# Designing an antibody Fv against a bacterial DUF4326 domain-containing protein

Target sequence: MSDLITQPMRIQRKRVKGWRLPANTVCVTRPGPWGNPFGSASEFNEAVECCSELRHVPEWMDFEKGQRILWIIEHMDELKGKNLACYCPPEKRCHADMLLIWSNL

Starting Fv, with each chain numbered sequentially: VH: EVQLLESGGGLVQPGGSLRLSCAASGFTVSSYVMSWVRQAPGKGLEWVSAIGLLGGRTYYADSVKGRFTISRDNSKNTLYLQMNSLRAEDTAVYYCAKDTDNYDYWGQGTLVTVSS VL: DIQMTQSPSSLSASVGDRVTITCRASQSIYPFLNWYQQKPGKAPKLLIYAASYLHSGVPSRFSGSGSGTDFTLTISSLQPEDFATYYCQQDISGTIFTFGQGTKVEIK

Backbone model:
């Protein structure tokens, strides 16, 4: 099954023994490199917007978190065509939502 | 109990200024994205502005960009909308609203009338 | 910006009828589409969030569905208190959101 047949989607990762990551799927949870370093999806989205515009970590942003965001921006093309797995329930906004959109533009 | 209470509306001439306030209780304003939404008489809902969580980022509809400024005072738990260079088409009831993440809280609205 | 287009602009129906309102987004936003009900002189009231989840206290005759860019609000058996204007609203970013132009539902 190729990515051209189905649209990439957000997948809920389960916290149960035996659950496995589906094919063609990248996990975006911490502690992985795609994890959200902030406390909310909104903060993540704002940070990506900010760092994309500035092309550096602004003085007011936590440096380590900002460097994570810059890495994500730099490598975002790697997510194109991939499903993104996170723990959030389907009805809750997650940083994966905008990552899915941005990576498939 | 979550409450949002708008105030500061009134009659103003074109080119004038007005500052709206939205006093919040039952939650911390700085913990949520807060928005202003307006509704001209007999018309639909129009998003106007939002203030985000990070770095004081603000967002504006094209129709108000450069004329309106959203802000908040966390010590007073209050959201503001400074409206400058007002036009007749800005006439509307202005609501403040909290982000809709499983909670939906709107104020009662405050009427702004821009007329000669 | 993401444009939201509602259809129809208005409709008339009888008590007991099944009513369907549609909303189309200019780009994929699933599932982050909300539905609101507004009665004259009142603030909007949330009915449905995340395309299909019923907000607390909302009668079960209301339901939402959708995919990608196309969303539907359904009232399975219209009641007299459902006379109102209904708005869809996208909420995918959590900061900027846009509304559809509204659908006025009138009871015959």

All structures and binding outcomes here are predictions from modelled interfaces, not measurements.

## 1. What happens with leucine in place of heavy Gly55 and valine in place of heavy Asp101?

Predicted affinity falls sharply. In the starting design, Gly55 in CDR-H2 only grazes target Trp60, and Asp101 in CDR-H3 has no stable contact. The variant cannot be placed confidently on the target. Leucine may crowd the loop, but either replacement could be responsible.

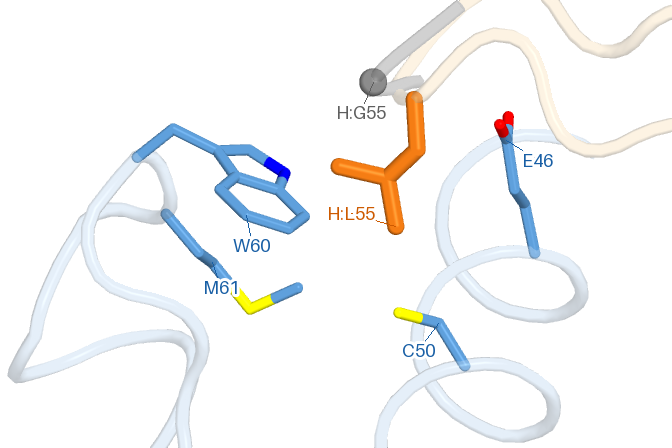
Leucine in place of heavy Gly55 near target Glu46, Cys50 and Trp60, with the old side chain gray, the new one orange and target residues blue. Throughout, dashed lines are the polar contacts of just the one model drawn; the text goes by what most predictions agree on, which may be fewer bonds.

## 2. What about tryptophan in place of heavy Leu54 and serine in place of heavy Arg57?

This variant is a much poorer predicted binder, with no reliable pose. In CDR-H2, Leu54 nestles among target Phe38, Glu43, Glu46, Ala47 and Trp60, while Arg57 forms salt bridges with target Glu49 and Glu53. Tryptophan may be too large for that pocket, and serine cannot form salt bridges.

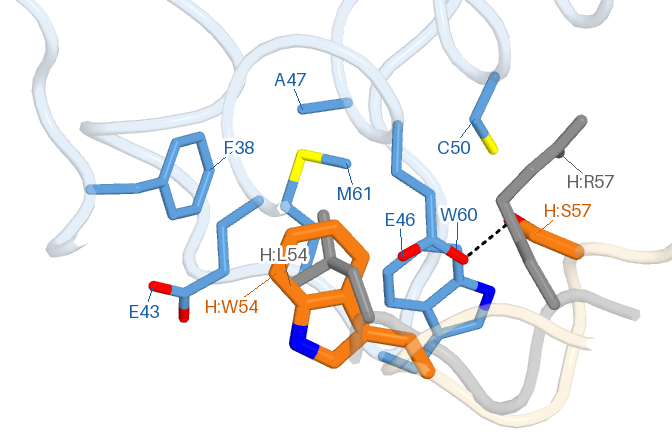
Tryptophan and serine in place of heavy Leu54 and Arg57, near target Phe38, Glu46 and Trp60.

## 3. How does lysine in place of heavy Arg57 fare, with asparagine in place of light Ala50 and phenylalanine in place of light Ser93?

Predicted affinity barely moves, so the starting design stays. Lys57 keeps only the salt bridge to target Glu53. Asn50 in CDR-L2 hydrogen-bonds to the backbone of target Glu91, which alanine simply touched. Phe93 in CDR-L3 trades a backbone hydrogen bond with target Asn45 for contact with target Met98. Gains and losses may cancel.

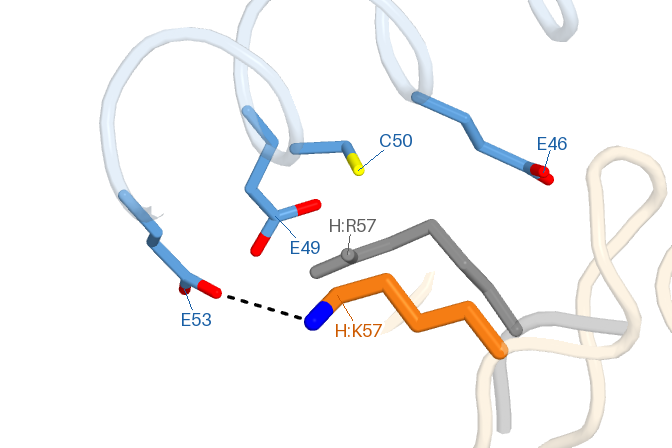
Lysine in place of heavy Arg57, near target Glu49 and Glu53.

## 4. What follows from tyrosine in place of heavy Arg57 and tryptophan in place of light Ile92?

The pair is computed to be strongly unfavorable, and the binding pose becomes uncertain. Tyrosine lacks the charge that paired arginine with the target's glutamates. Ile92 in CDR-L3 lies against target Met98 and Ile101, where a bulky ring may not fit.

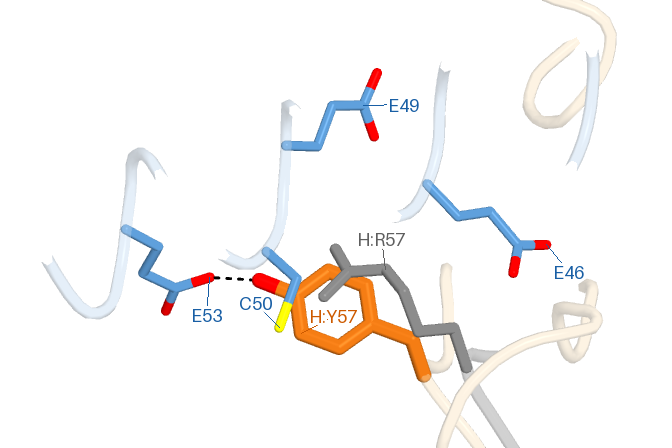
Tyrosine in place of heavy Arg57, near target Glu46, Glu49 and Glu53.

## 5. What of asparagine in place of heavy Leu54 and phenylalanine in place of heavy Tyr59?

Predicted affinity decreases steeply, and no trustworthy pose emerges. Polar asparagine probably suits the pocket by target Phe38 and Trp60 poorly. Phenylalanine, also in CDR-H2, lacks the hydroxyl with which Tyr59 hydrogen-bonds to target Glu49.

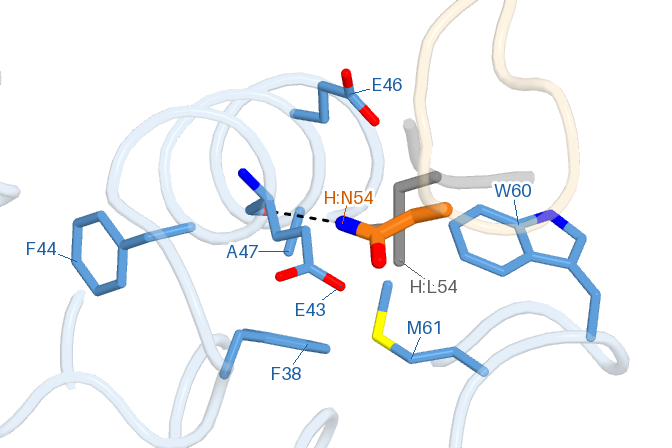
Asparagine in place of heavy Leu54, near target Phe38, Ala47 and Trp60.

## 6. What does isoleucine do in place of both heavy Val33 and heavy Leu53?

The modelled interface improves, making this the best design so far. Ile33 in CDR-H1 rests against target Ser42, which the shorter valine only brushed. Ile53 in CDR-H2 preserves leucine's contact with target Glu43 and backbone hydrogen bond to target Glu46.

Elsewhere, light Ile92 gains a backbone hydrogen bond to target Arg93 but leaves target Met98, and heavy Asp99 loses its salt bridge to that arginine. A snugger fit may explain the net gain.

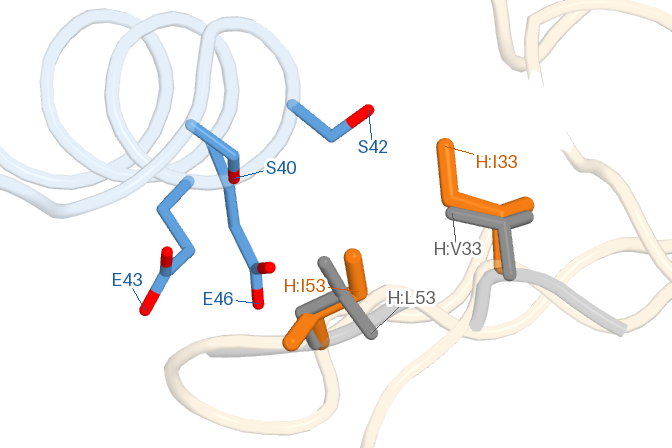
Isoleucine in place of heavy Val33 and Leu53, near target Ser42, Glu43 and Glu46.

## 7. What comes of lysine in place of heavy Leu54 and serine in place of heavy Gly56?

Predicted affinity falls far below that of the best design so far, leaving no dependable pose. Despite the target glutamates nearby, lysine may pay heavily for burying its charge in leucine's pocket. Serine could also disturb CDR-H2, where the Gly56 backbone hydrogen-bonds to target Glu46.

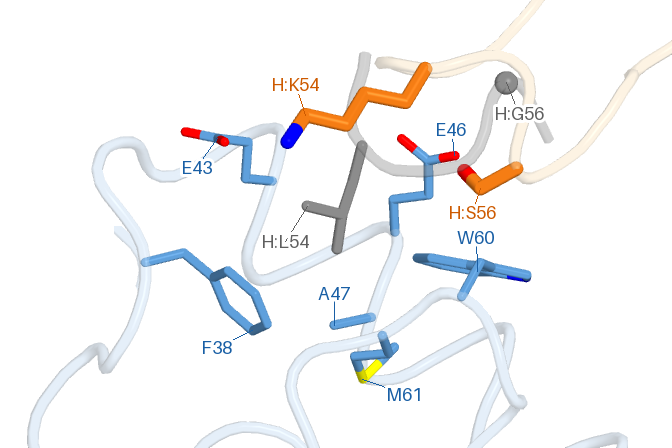
Lysine and serine in place of heavy Leu54 and Gly56, laid onto the earlier design's pose near target Phe38, Glu46 and Trp60.

## 8. How do arginine in place of light Pro31 and isoleucine in place of light Tyr49 fare?

Predicted affinity rises, and both replacements are carried forward. Pro31 in CDR-L1 had no lasting contact. Arginine forms a salt bridge with target Asp97 and hydrogen-bonds to the backbone of target Pro90, apparently outweighing the like charge of nearby target Arg10. Framework Ile49 makes less contact with target Glu91 than tyrosine did, so arginine seems the likelier contributor.

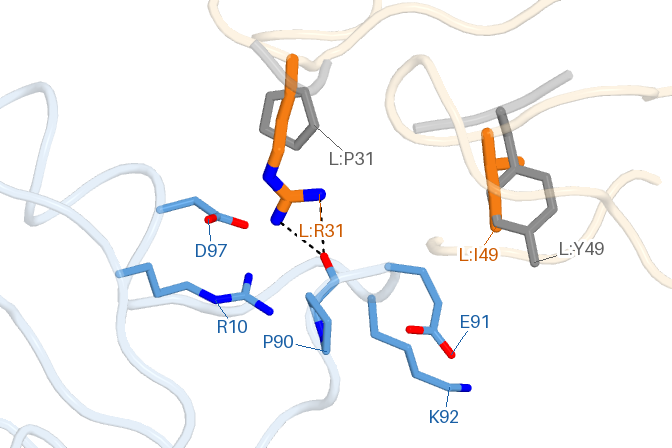
Arginine and isoleucine in place of light Pro31 and Tyr49, near target Arg10, Pro90, Glu91 and Asp97.

## 9. What about serine in place of heavy Gly55, glutamate in place of heavy Asp99 and asparagine in place of heavy Thr100?

Predicted affinity holds steady, and none is kept. Ser55 hydrogen-bonds to target Glu46 and sits against target Trp60, so a small side chain seems to fit here. In CDR-H3, Glu99 reaches target Ser42 with a new hydrogen bond, while Asn100, like threonine, finds no stable partner. The extra bonds may merely replace bonds to water.

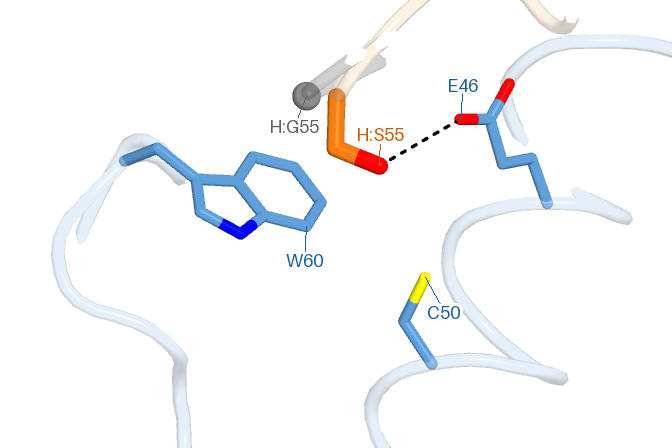
Serine in place of heavy Gly55, near target Glu46 and Trp60.

## 10. What happens with histidine in place of light Tyr30, asparagine in place of light Tyr53 and leucine in place of light Gly94?

The modelled interface is about as good as before, so the variant is set aside. His30 in CDR-L1 maintains contact with target Ile101. Asn53 in CDR-L2 still touches target Glu91 but loses target Pro90. Leu94 in CDR-L3 adds packing against target Ala41 and Arg93, perhaps offsetting that loss.

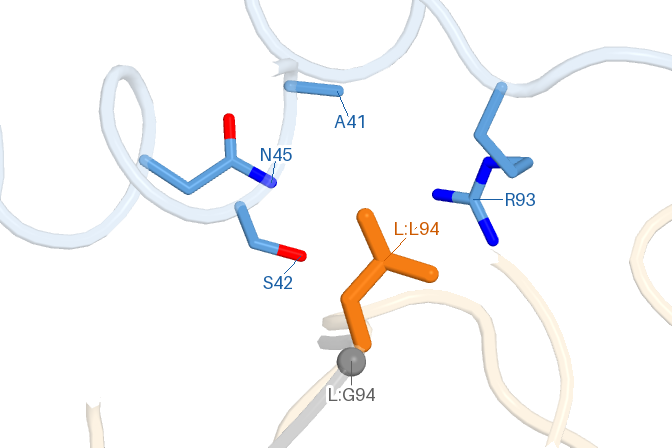
Leucine in place of light Gly94, near target Ala41 and Arg93.

## 11. What do arginine in place of heavy Ile33 and threonine in place of light Ala50 do?

They are computed to be roughly neutral and are not retained. Arg33 leans on target Ser42 as isoleucine did, finding no salt bridge for its charge. Thr50 turns a glancing contact with target Glu91 into a hydrogen bond to its backbone, without evident benefit.

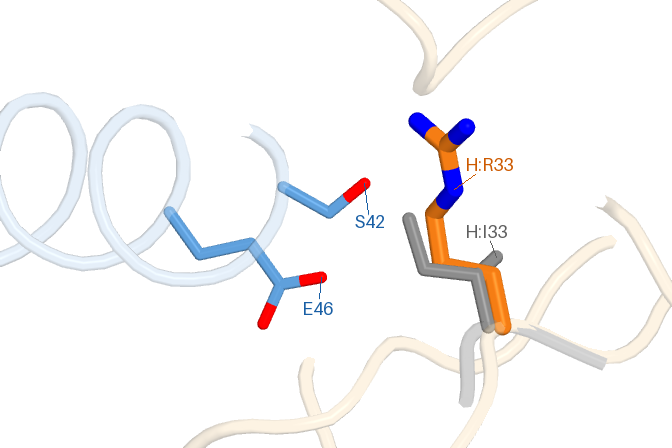
Arginine in place of heavy Ile33, near target Ser42 and Glu46.

## 12. What of threonine in place of light Tyr30, isoleucine in place of light Asp91 and valine in place of light Ile92?

The modelled interface deteriorates greatly. Thr30 and Val92 still touch target Ile101, but CDR-L3 lets go of target Arg93: Asp91's salt bridge disappears, along with the backbone hydrogen bonds from positions 91 and 92. Heavy-chain bonds to target Glu49 and light Arg31's salt bridge also vanish. Removing the arginine's charged partner is a plausible main cause.

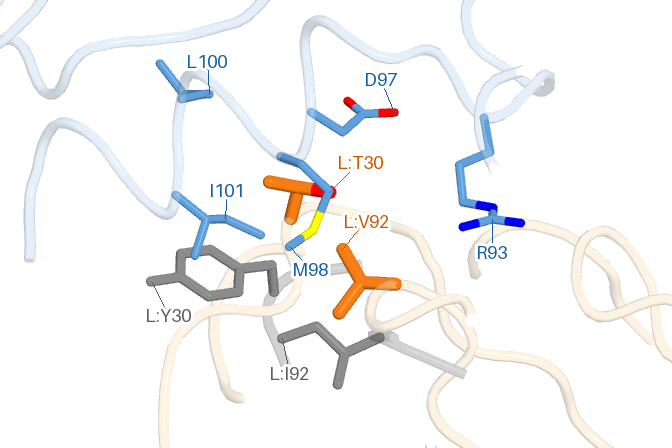
Threonine and valine in place of light Tyr30 and Ile92, near target Arg93, Met98 and Ile101.

## 13. How does isoleucine in place of heavy Leu54 fare, with valine in place of light Tyr53?

The variant is a poorer predicted binder. Ile54 keeps most of leucine's contacts but misses target Phe38, suggesting that shape matters as well as hydrophobicity. Val53 also loses tyrosine's contact with target Pro90, so the cost may be shared.

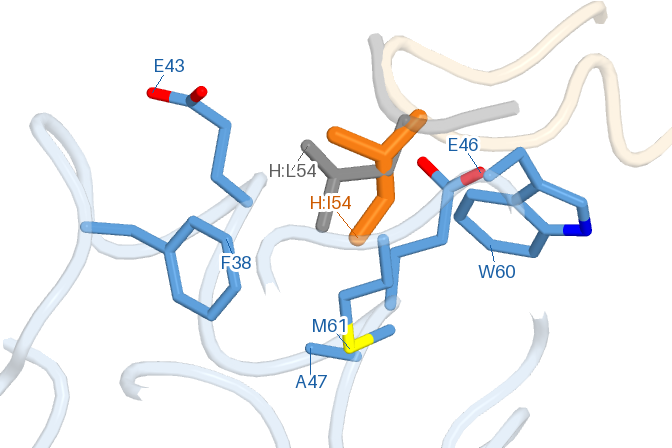
Isoleucine in place of heavy Leu54, near target Phe38, Ala47 and Trp60.

## 14. What follows from tyrosine in place of light Ile49 and leucine in place of light Ile92?

Predicted affinity is essentially unchanged, and both isoleucines stay. The restored Tyr49 regains fuller contact with target Glu91. Leu92 keeps the backbone hydrogen bond to target Arg93 but loses touch with target Ile101. This is consistent with light Arg31 supplying the gain in variant 8, though it does not prove it.

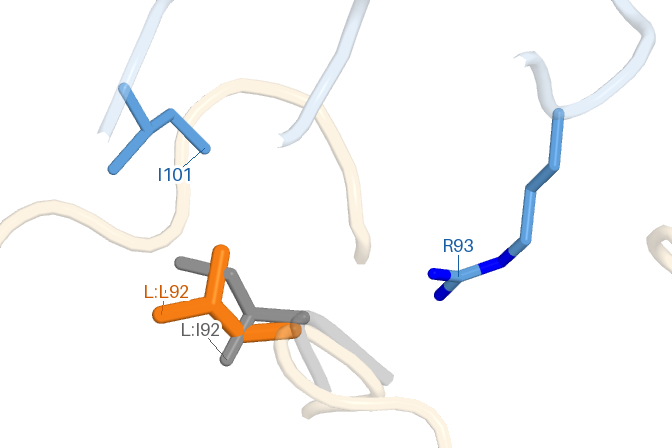
Leucine in place of light Ile92, near target Arg93 and Ile101.

## 15. What comes of serine in place of both heavy Gly52 and light Asp91?

Predicted affinity decreases. Ser52 in CDR-H2 adds a hydrogen bond to target Glu46, which glycine scarcely touched, but heavy Arg57 and Tyr59 lose their bonds to target Glu49. Ser91 still hydrogen-bonds to target Arg93, yet this neutral contact is probably a weak substitute for a salt bridge.

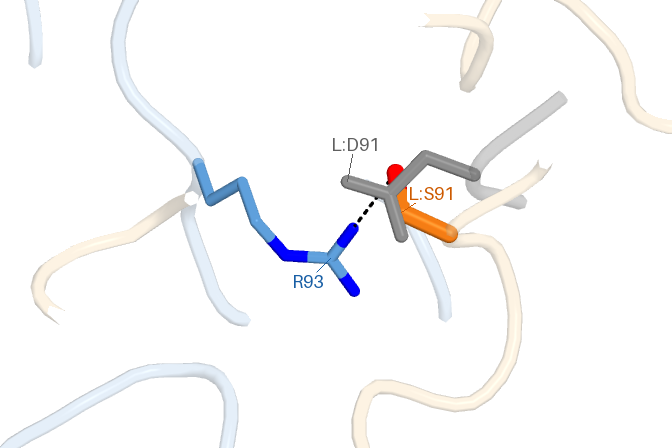
Serine in place of light Asp91, beside target Arg93.

## 16. What about leucine in place of heavy Arg57 and isoleucine in place of light Phe32?

The variant is a comparable predicted binder and is not adopted. Leu57 gives up the salt bridges to target Glu49 and Glu53, resting against target Cys50 and Trp60. Ile32 in CDR-L1 keeps contact with target Asp97 but loses target Arg93 and Ile101. Heavy Asp99 regains its salt bridge to target Arg93, which may compensate. A charge at heavy 57 thus appears dispensable.

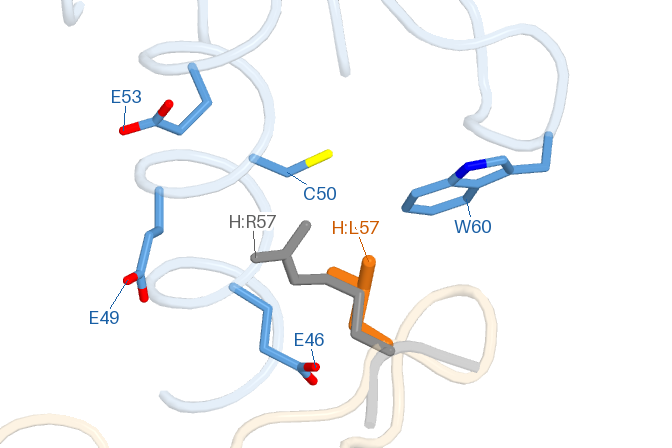
Leucine in place of heavy Arg57, near target Cys50, Glu53 and Trp60.

## 17. What happens with lysine in place of heavy Gly52, glutamate in place of heavy Asp99 and methionine in place of light Gly94?

Predicted affinity increases, and all three are kept. Lys52 extends along target Glu46 to form a salt bridge with target Glu49. Glu99 hydrogen-bonds to target Ser42, and Met94 lies against target Arg93, which glycine hardly reached. Glu99 and a large residue at light 94 appeared in neutral variants 9 and 10, which points toward lysine without isolating its effect.

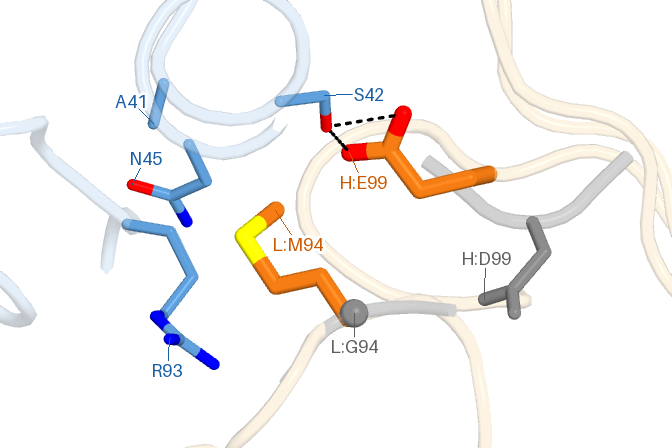
Methionine and glutamate in place of light Gly94 and heavy Asp99, near target Ser42 and Arg93.

## Which design is best overall, and what does this target want?

Variant 17 is a far better predicted binder than the start, with a confidently modelled interface. It carries heavy Ile33, Lys52, Ile53 and Glu99, and light Arg31, Ile49 and Met94.

Final sequence: VH: EVQLLESGGGLVQPGGSLRLSCAASGFTVSSYIMSWVRQAPGKGLEWVSAIKILGGRTYYADSVKGRFTISRDNSKNTLYLQMNSLRAEDTAVYYCAKETDNYDYWGQGTLVTVSS VL: DIQMTQSPSSLSASVGDRVTITCRASQSIYRFLNWYQQKPGKAPKLLIIAASYLHSGVPSRFSGSGSGTDFTLTISSLQPEDFATYYCQQDISMTIFTFGQGTKVEIK

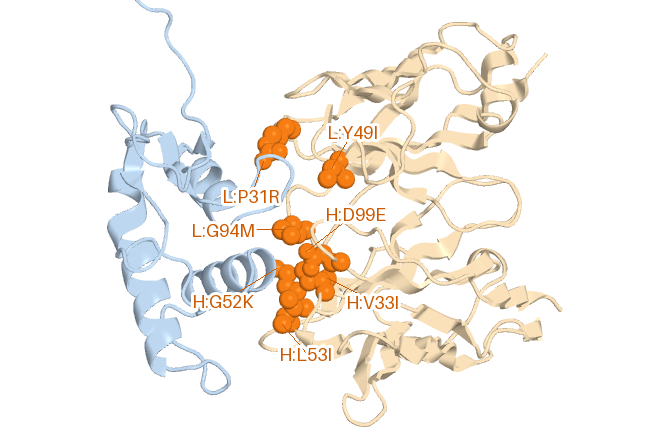
The whole final complex, with the target pale blue, the binder pale orange and side chains that differ from the start as orange spheres.

Because replacements came in groups, lessons about single positions are inferences. On the heavy chain, the predictions favor leucine at 54, in the pocket by target Phe38 and Trp60, with CDR-H2 backbone hydrogen bonds to target Glu46. They favor isoleucine at 33 and 53, a small residue at 55, and a long positive side chain at 52 reaching target Glu49. Position 57 accepts arginine, lysine or leucine.

On the light chain, they favor aspartate at 91 paired with target Arg93, arginine at 31 paired with target Asp97, and a medium-sized aliphatic residue at 92. Contacts around target Glu91 seem more forgiving.

The predictions argue against bulky, polar or charged residues at heavy 54, large ones at heavy 55 or light 92, and removing the charge at light 91. Extra hydrogen bonds often bring no predicted gain, whereas close fit and well-placed charge pairs accompany the improvements.